Designing a minibinder against uracil-DNA glycosylase

The surface we are covering on uracil-DNA glycosylase is mostly loops. It offers exposed prolines and a leucine, several arginines, and polar side chains and backbone groups available for hydrogen bonds. All the structures here are computed, so every effect on binding is a prediction rather than a measurement.

Here is the target: MKSSLRNICQQSLNYLWKFAMKDLASSHVHSSWETVFEPINPLIAELLSKIASEDLSPSLDSIFRAFQFDLDSIRCVIVGQDPYPTPGNAMGLAFSTPPSVERIPQSLRNIFKELEDDQGITPPTSGDLSAWSAAGVLLLNRVLTTRQGESNAHTNIGWQRITDHIASELGKRDVVAVLWGKQAQELSIFFTYKIEGVHPSPLSAYRGFFGSKPFTQVNQLLVAQGREPIDWKL

And here is the starting binder: REELIRLLRESRAAARAGDQAALAALRQQLIDADIDEEDEYYAAQLLDMLENFVAAGDDGSPPAEESDRMYRHVMRQLRQ

A model of the two together, with the target as the first chain:
Amino acid sequence: MKSSLRNICQQSLNYLWKFAMKDLASSHVHSSWETVFEPINPLIAELLSKIASEDLSPSLDSIFRAFQFDLDSIRCVIVGQDPYPTPGNAMGLAFSTPPSVERIPQSLRNIFKELEDDQGITPPTSGDLSAWSAAGVLLLNRVLTTRQGESNAHTNIGWQRITDHIASELGKRDVVAVLWGKQAQELSIFFTYKIEGVHPSPLSAYRGFFGSKPFTQVNQLLVAQGREPIDWKL
Amino acid sequence: REELIRLLRESRAAARAGDQAALAALRQQLIDADIDEEDEYYAAQLLDMLENFVAAGDDGSPPAEESDRMYRHVMRQLRQ
């Protein structure tokens, strides 16, 4: 009897979580994304219900931050792998850290070094990349969550089916893709306009990330499309 | 794979000892090892956490338990 009651309570709690999760994406996503998200919203709700009890990175209200910008303004996508596992570092934008994070992760520091060498832009003191989002860059992790303290914890729970759909829609709009590393380059098939390169990780960046001039290459592709270049200032 | 596991074990030990110079030297050895990209992703994430812990002391770094959790997680993945 007590075991049966625990099972009933757990089932009711799961149902309440699933009910609360069903509109999470639609309430945190810019209205321009509505048609893109409509076929994947049930998948998102199901996926989030599986991890609702975990200590997530980023927090629930931040998971879809990248999609809070107008879809029609997006001209470039930078693809990351999964969120930073350190509590407080991930904010829902690939590679970006909130201004409250004093020690910028090494991959992001490497991106800032290349930004300076490529564009002459002084590295910022904050890891917050929101200015790029406002300028038309989608900062998309392929896996939108992880368990705090555990990198890649959610790599095999179905995020790719969701983010592959998003990537396909961006490709139809001729969005320029920045694909650093083999994991990001799995999305290459969706994009006609793309820059494929070495990942900015401190363990790989010296093998060709530095000097690759990805920001110049994005803007060369955008100009060839007849579009405005990205202003990479932060 | 065995060399990667050894280097990460030594990196954790250096971080727990507060030895920034040893941690930096071990980072260079990991760069020189030219490891597989999947393993490299795990190693880079752990290293970044360890370096932040040592550099920040108690400020802005994860608690020792969280660092140990990440280490155990990474070692489990690398053994598979």

The binder has 80 residues, and any residue I number above 80 belongs to the target. Binder helix 3 makes most of the contacts, flanked by helices 2 and 4. Each mutant is built on, and compared with, the best design so far, which I call the parent sequence.

We begin with E37R/A43L in helix 3, and what happens to predicted binding is that it drops sharply. Binder E37 had hydrogen-bonded to the backbone of target K182 and Q183, while A43 only grazed L203. The mutant has no reliable placement. An arginine beside the target's lysine is a plausible problem, though the bulkier leucine may contribute.

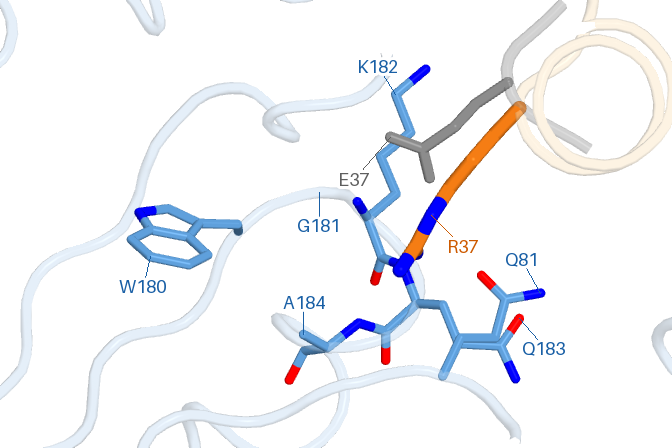
E37R is overlaid on the parent pose near target G181, K182 and Q183, with the old side chain gray, the new one orange and target residues blue. Throughout, dashed lines are the polar contacts of just the one model drawn; the discussion ignores those that don't recur across predictions.

The modeling suggests that A43I/D48R/N52D greatly loosens binding. Binder D48 had rested on target P105 and bonded to the Q106 backbone, and N52 had bonded to R103. No convincing complex remains. Arginine cannot accept a hydrogen bond as aspartate does, which may be part of the cost.

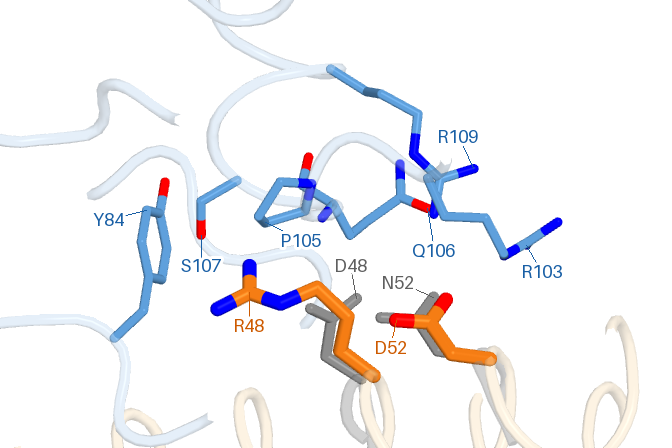
D48R and N52D are overlaid on the parent pose near target R103, P105 and Q106.

E37L/E40R/R69A, compared with the parent sequence, produces far looser predicted binding. It removes the side chain that bonds to the target's K182 backbone, along with salt bridges from binder E40 to R207 and binder R69 to E150. The mutant finds no dependable pose, and we cannot separate these losses.

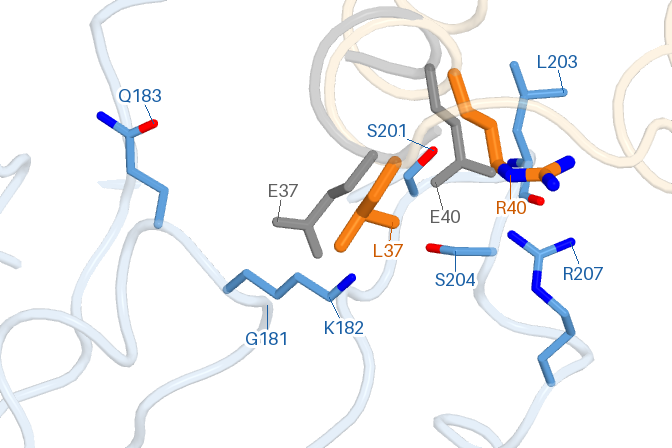
E37L and E40R are overlaid on the parent pose near target K182, L203 and R207.

With Y42T/M70S/H73S installed, we expect an inferior binder. Binder Y42 and M70 had lain against target N152 and P85, and their smaller replacements hardly reach the surface. S73 still meets E150 but loses the bond to the S151 backbone. Binder Q77 picks up such a bond, apparently without making up for the lost packing.

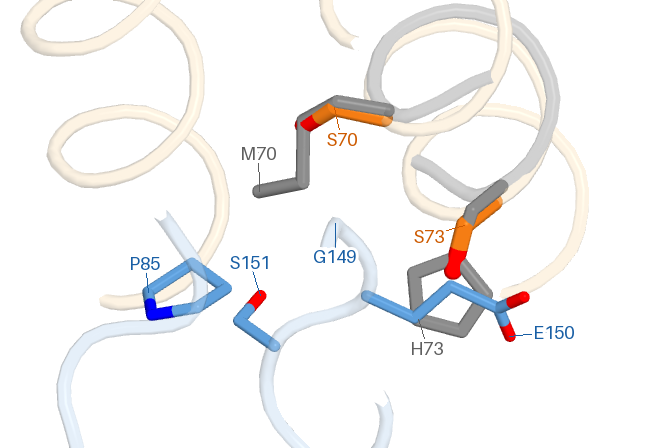
M70S and H73S appear with target P85, G149, E150 and S151.

Swap in E40S/Y41F/A44L and the binder ends up much weaker in the prediction, with no settled position. Serine gives up the charge that paired with target R207, and phenylalanine lacks the hydroxyl that Y41 can offer D82. Leucine may also crowd the spot where binder A44 sat against P202 and L203.

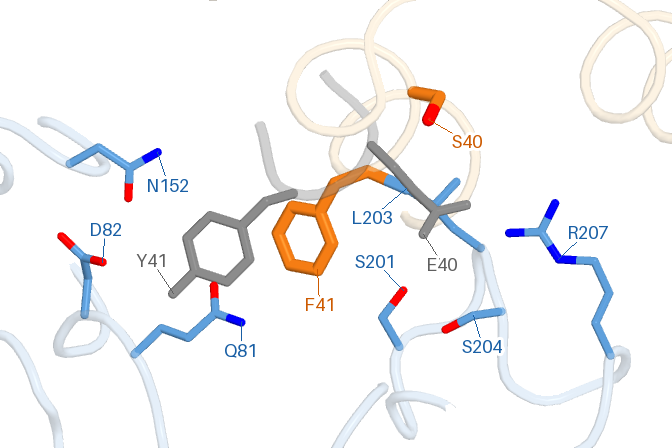
Y41F and E40S appear with target D82, N152, L203 and R207.

What happens with E37R/R69L is that computed binding falls a long way. Binder E37's backbone partners and R69's partner, target E150, lose the side chains they paired with, and no trustworthy pose emerges. Every replacement of E37 so far has fared badly, which suggests it matters, although it has never changed alone.

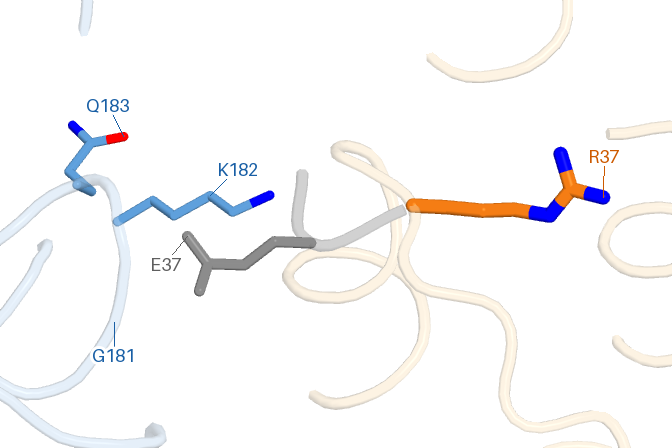
E37R is overlaid on the parent pose near target G181, K182 and Q183.

The modeled complex suggests that R27Q/A55V/M70Y tightens binding. Binder Q27 keeps the hydrogen bond to target Q106, and V55 only brushes R103, where alanine had packed. In helix 4, Y70 retains methionine's contact with P85, extends onto E150 and S151, and hydrogen-bonds to S151. A broad ring with a polar tip seems suited to this mixed patch, though its effect is not isolated. All three changes enter the parent sequence.

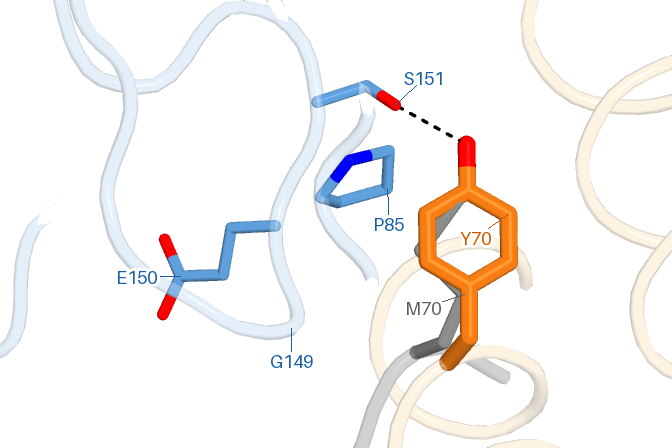
M70Y appears with target P85, G149, E150 and S151.

Against this new parent, Q27S/Y70V produces looser modeled binding. Binder S27 no longer bonds to target Q106, and V70 meets G149 in place of the tyrosine's wider contacts and its bond to S151. Both replacements are probably too short to do the old jobs.

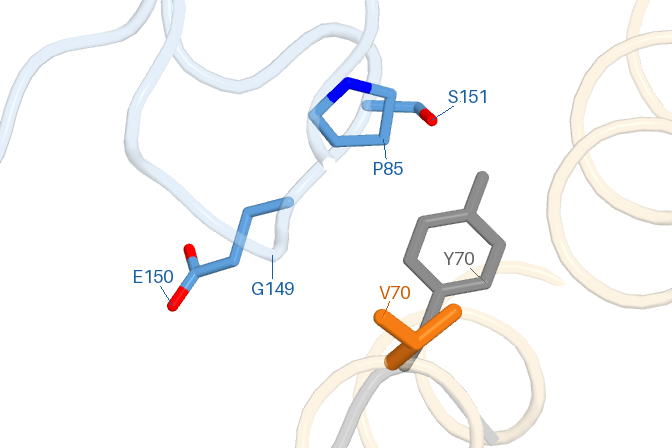
Y70V appears with target P85, G149, E150 and S151.

With E40L/Y41L/E66I installed, the binder is predicted to be far inferior, and it cannot be placed with confidence. In the parent, binder E40 leans on target L203 and E66 on P87, while Y41 bonds to both the side chain and backbone of D82. A leucine side chain can make neither bond, a likely contributor.

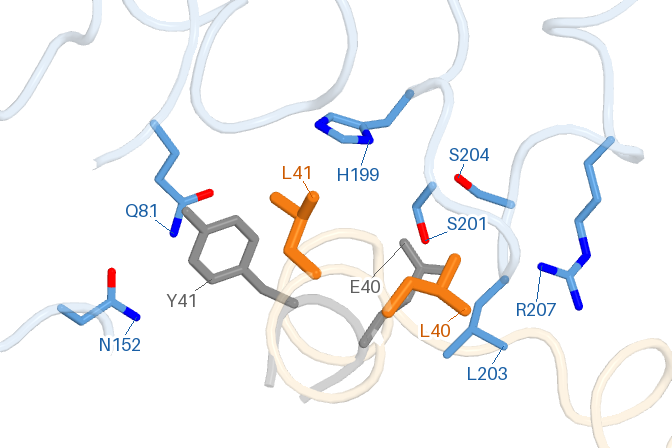
E40L and Y41L are overlaid on the parent pose near target Q81, N152 and L203.

Swap in L30T/A44V/L47K and we get a much weaker predicted binder, with an uncertain pose. Binder A44 had fitted against target P202 and L47 against L203, which L30 skimmed. This patch is nonpolar, so a charged lysine probably suits it poorly, and a branched valine may not fit.

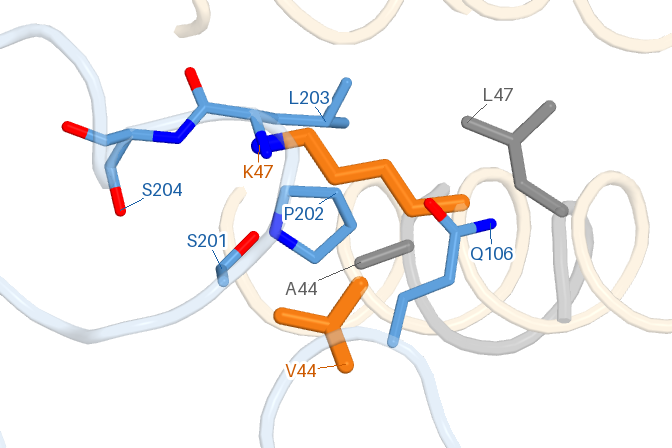
A44V and L47K are overlaid on the parent pose near target P202 and L203.

What happens to modeled binding with D48E/E66F is that it goes down. Binder E48 keeps the contact with target P105 and the bond to the Q106 backbone, but stops packing against Q106. F66 spreads from P87 onto P85, T86 and G149. These contacts do not readily explain the decline, and they remind us that touching more of the target need not help.

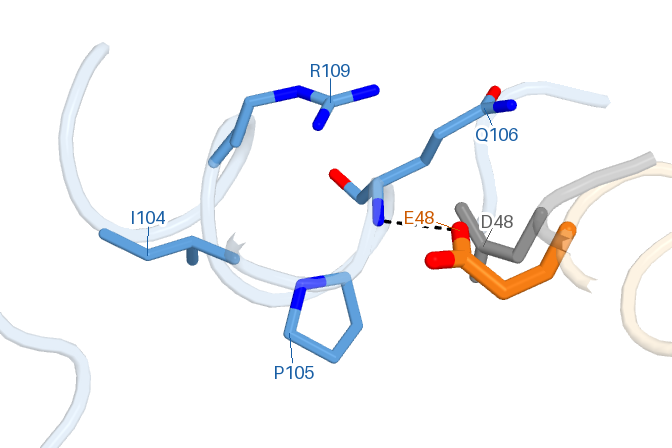
D48E appears with target P105, Q106 and R109.

The modeling suggests that D48F/E51V/H73Y loosens binding severely, leaving no clear docking position. Binder D48 had bonded to the target's Q106 backbone, E51 had formed salt bridges with R103 and R109, and H73 had bonded to the S151 backbone. Trading two acids for greasy side chains beside those arginines is a plausible cause.

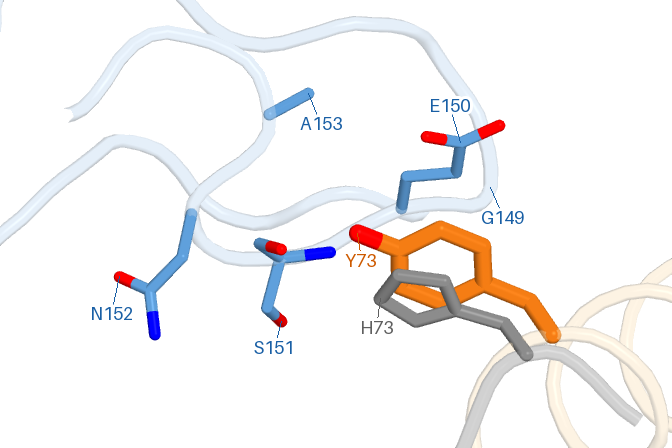
H73Y is overlaid on the parent pose near target E150, S151 and N152.

Y41Q/Y70S produces far looser computed binding than the parent sequence, and no credible pose. The binder's two tyrosines had hydrogen-bonded to target D82 and S151 while lying against the surrounding loops. Both replacements are polar, so polarity alone seems insufficient without the reach and surface of the rings.

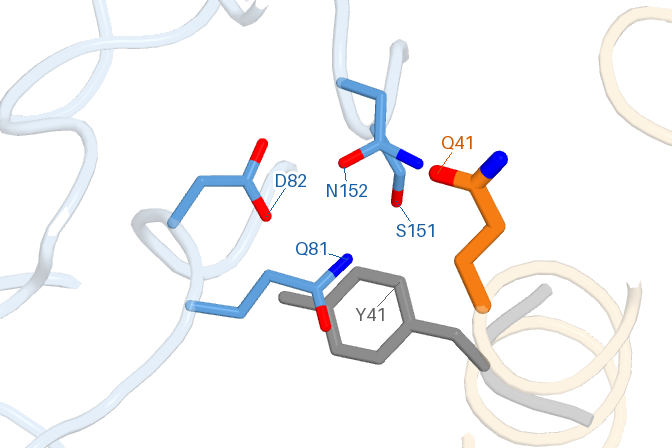
Y41Q is overlaid on the parent pose near target Q81, D82, S151 and N152.

With E40P/A43I/E66F installed, we expect a greatly inferior binder. Binder E40 and, faintly, A43 had touched target L203, and E66 had touched P87. The mutant's placement is unresolved. Proline may disturb helix 3, but the other two changes have also appeared in poorer mutants.

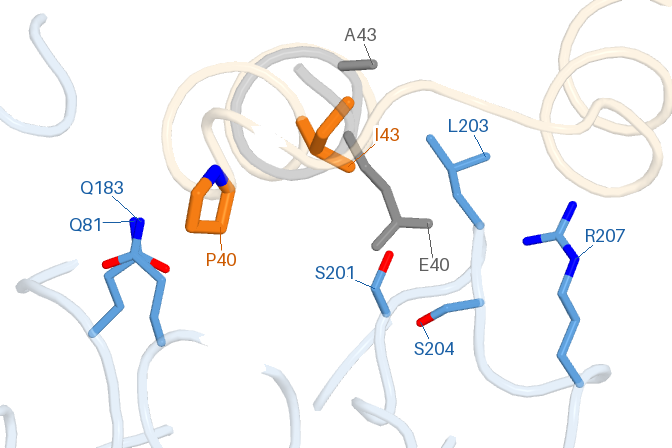
E40P and A43I are overlaid on the parent pose near target L203, S204 and R207.

Swap in Q45H/H73Y and the binder ends up stronger in the prediction. Binder H45 rests on target P85 as glutamine did. Y73 keeps the E150 contact and the S151 backbone bond, and adds packing against S151. Nearby, Y41 settles against D82, while a few other contacts slip away. Either change could be responsible, and both enter the parent sequence. This also suggests that H73Y was not the main trouble in D48F/E51V/H73Y.

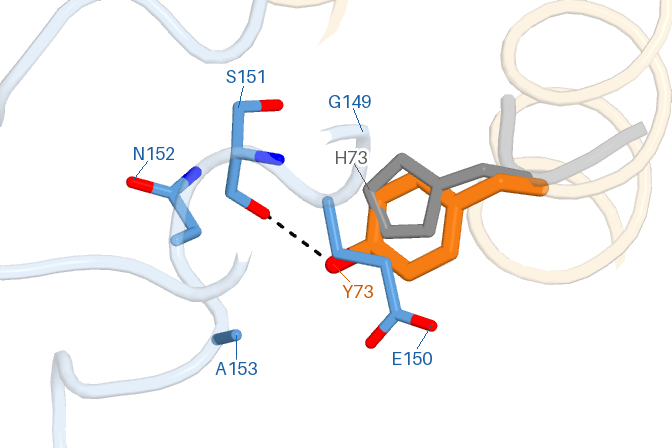
H73Y appears with target E150, S151 and N152.

What happens to predicted binding with I35L/S61E/Q77K is that it declines. Binder loop position 35 only grazes target L203 with either side chain, and positions 61 and 77 make no lasting contact before or after. The effect may be indirect, since binder Y41 trades its bond to the D82 backbone for one to the N152 backbone.

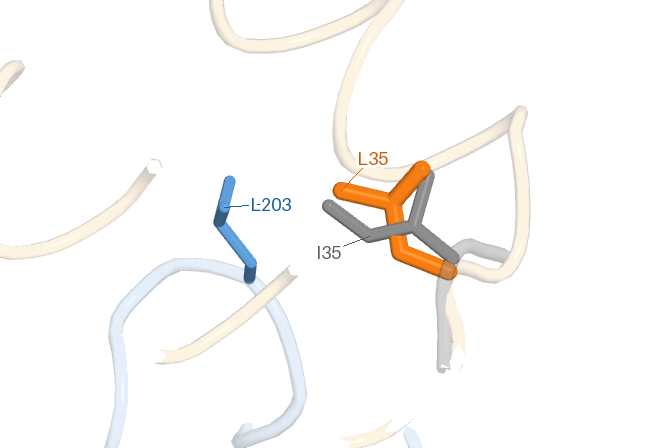
I35L appears with target L203.

The modeled complex suggests that N52D/E66N leaves binding about the same. Binder D52 touches target R103 more lightly than asparagine did, and N66 sits on P87 just as glutamate did. These positions appear to tolerate modest polar changes, and we keep the parent sequence.

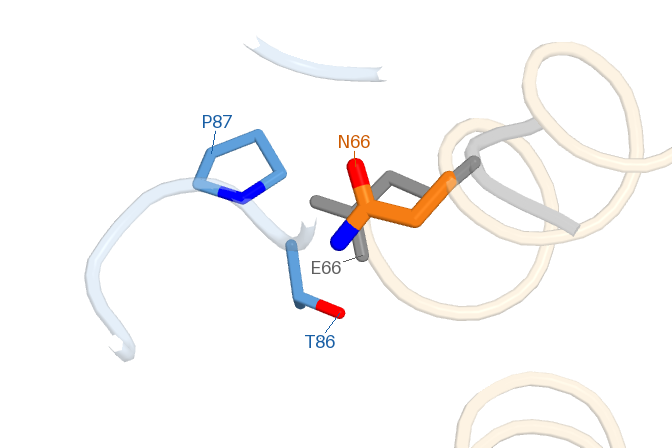
E66N appears with target T86 and P87.

M49F/N52D, compared with the parent sequence, produces much looser predicted binding. Binder D52 gains a salt bridge to target R103, but F49 keeps only T86 of methionine's contacts with P85 and T86, and both Y70 and Y73 stop packing against S151. Since N52D was tolerated alongside E66N, suspicion falls on the rigid ring at 49, which may displace its neighbors.

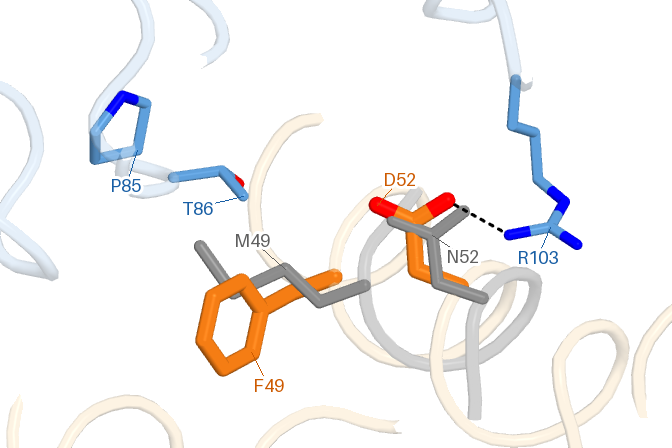
M49F and N52D appear with target P85, T86 and R103.

The best design therefore carries R27Q/Q45H/A55V/M70Y/H73Y. It is predicted to bind far better than the start, with a confidently modeled interface.

Here is its sequence: REELIRLLRESRAAARAGDQAALAALQQQLIDADIDEEDEYYAAHLLDMLENFVVAGDDGSPPAEESDRYYRYVMRQLRQ

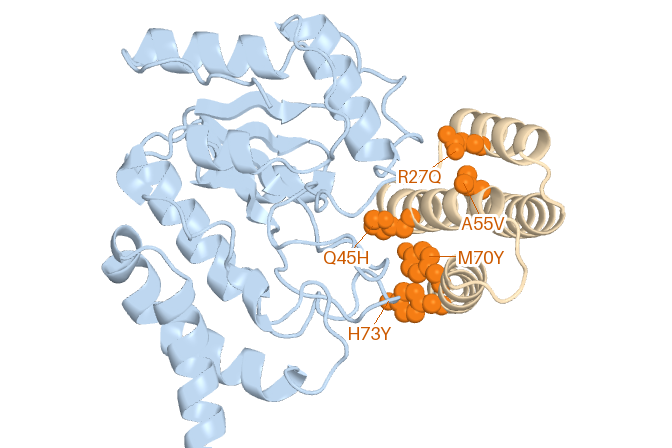
The whole final complex shows the target in pale blue, the binder in pale orange and the side chains that differ from the start as orange spheres.

So what does this target want? Remembering that the changes always came in groups, we can say the predictions favor tyrosines at binder positions 41, 70 and 73, where they combine packing with hydrogen bonds to target D82 or S151. They favor keeping the binder's acids: E37 at the K182 and Q183 backbone, E40 by L203 and S204, D48 at the Q106 backbone, and E51 with R103 and R109. Position 27 appears to want a polar side chain long enough to reach Q106.

Against the target's prolines and leucine, the predictions favor a small A44 on P202, a nonpolar L47 on L203, and a flexible M49 alongside H45 on P85. Binder positions 52 and 66 allow some polar variation. What the predictions discourage is replacing those central acids with positive or greasy side chains, shrinking the tyrosines, adding bulk at 43, 44 or 49, and putting proline into helix 3.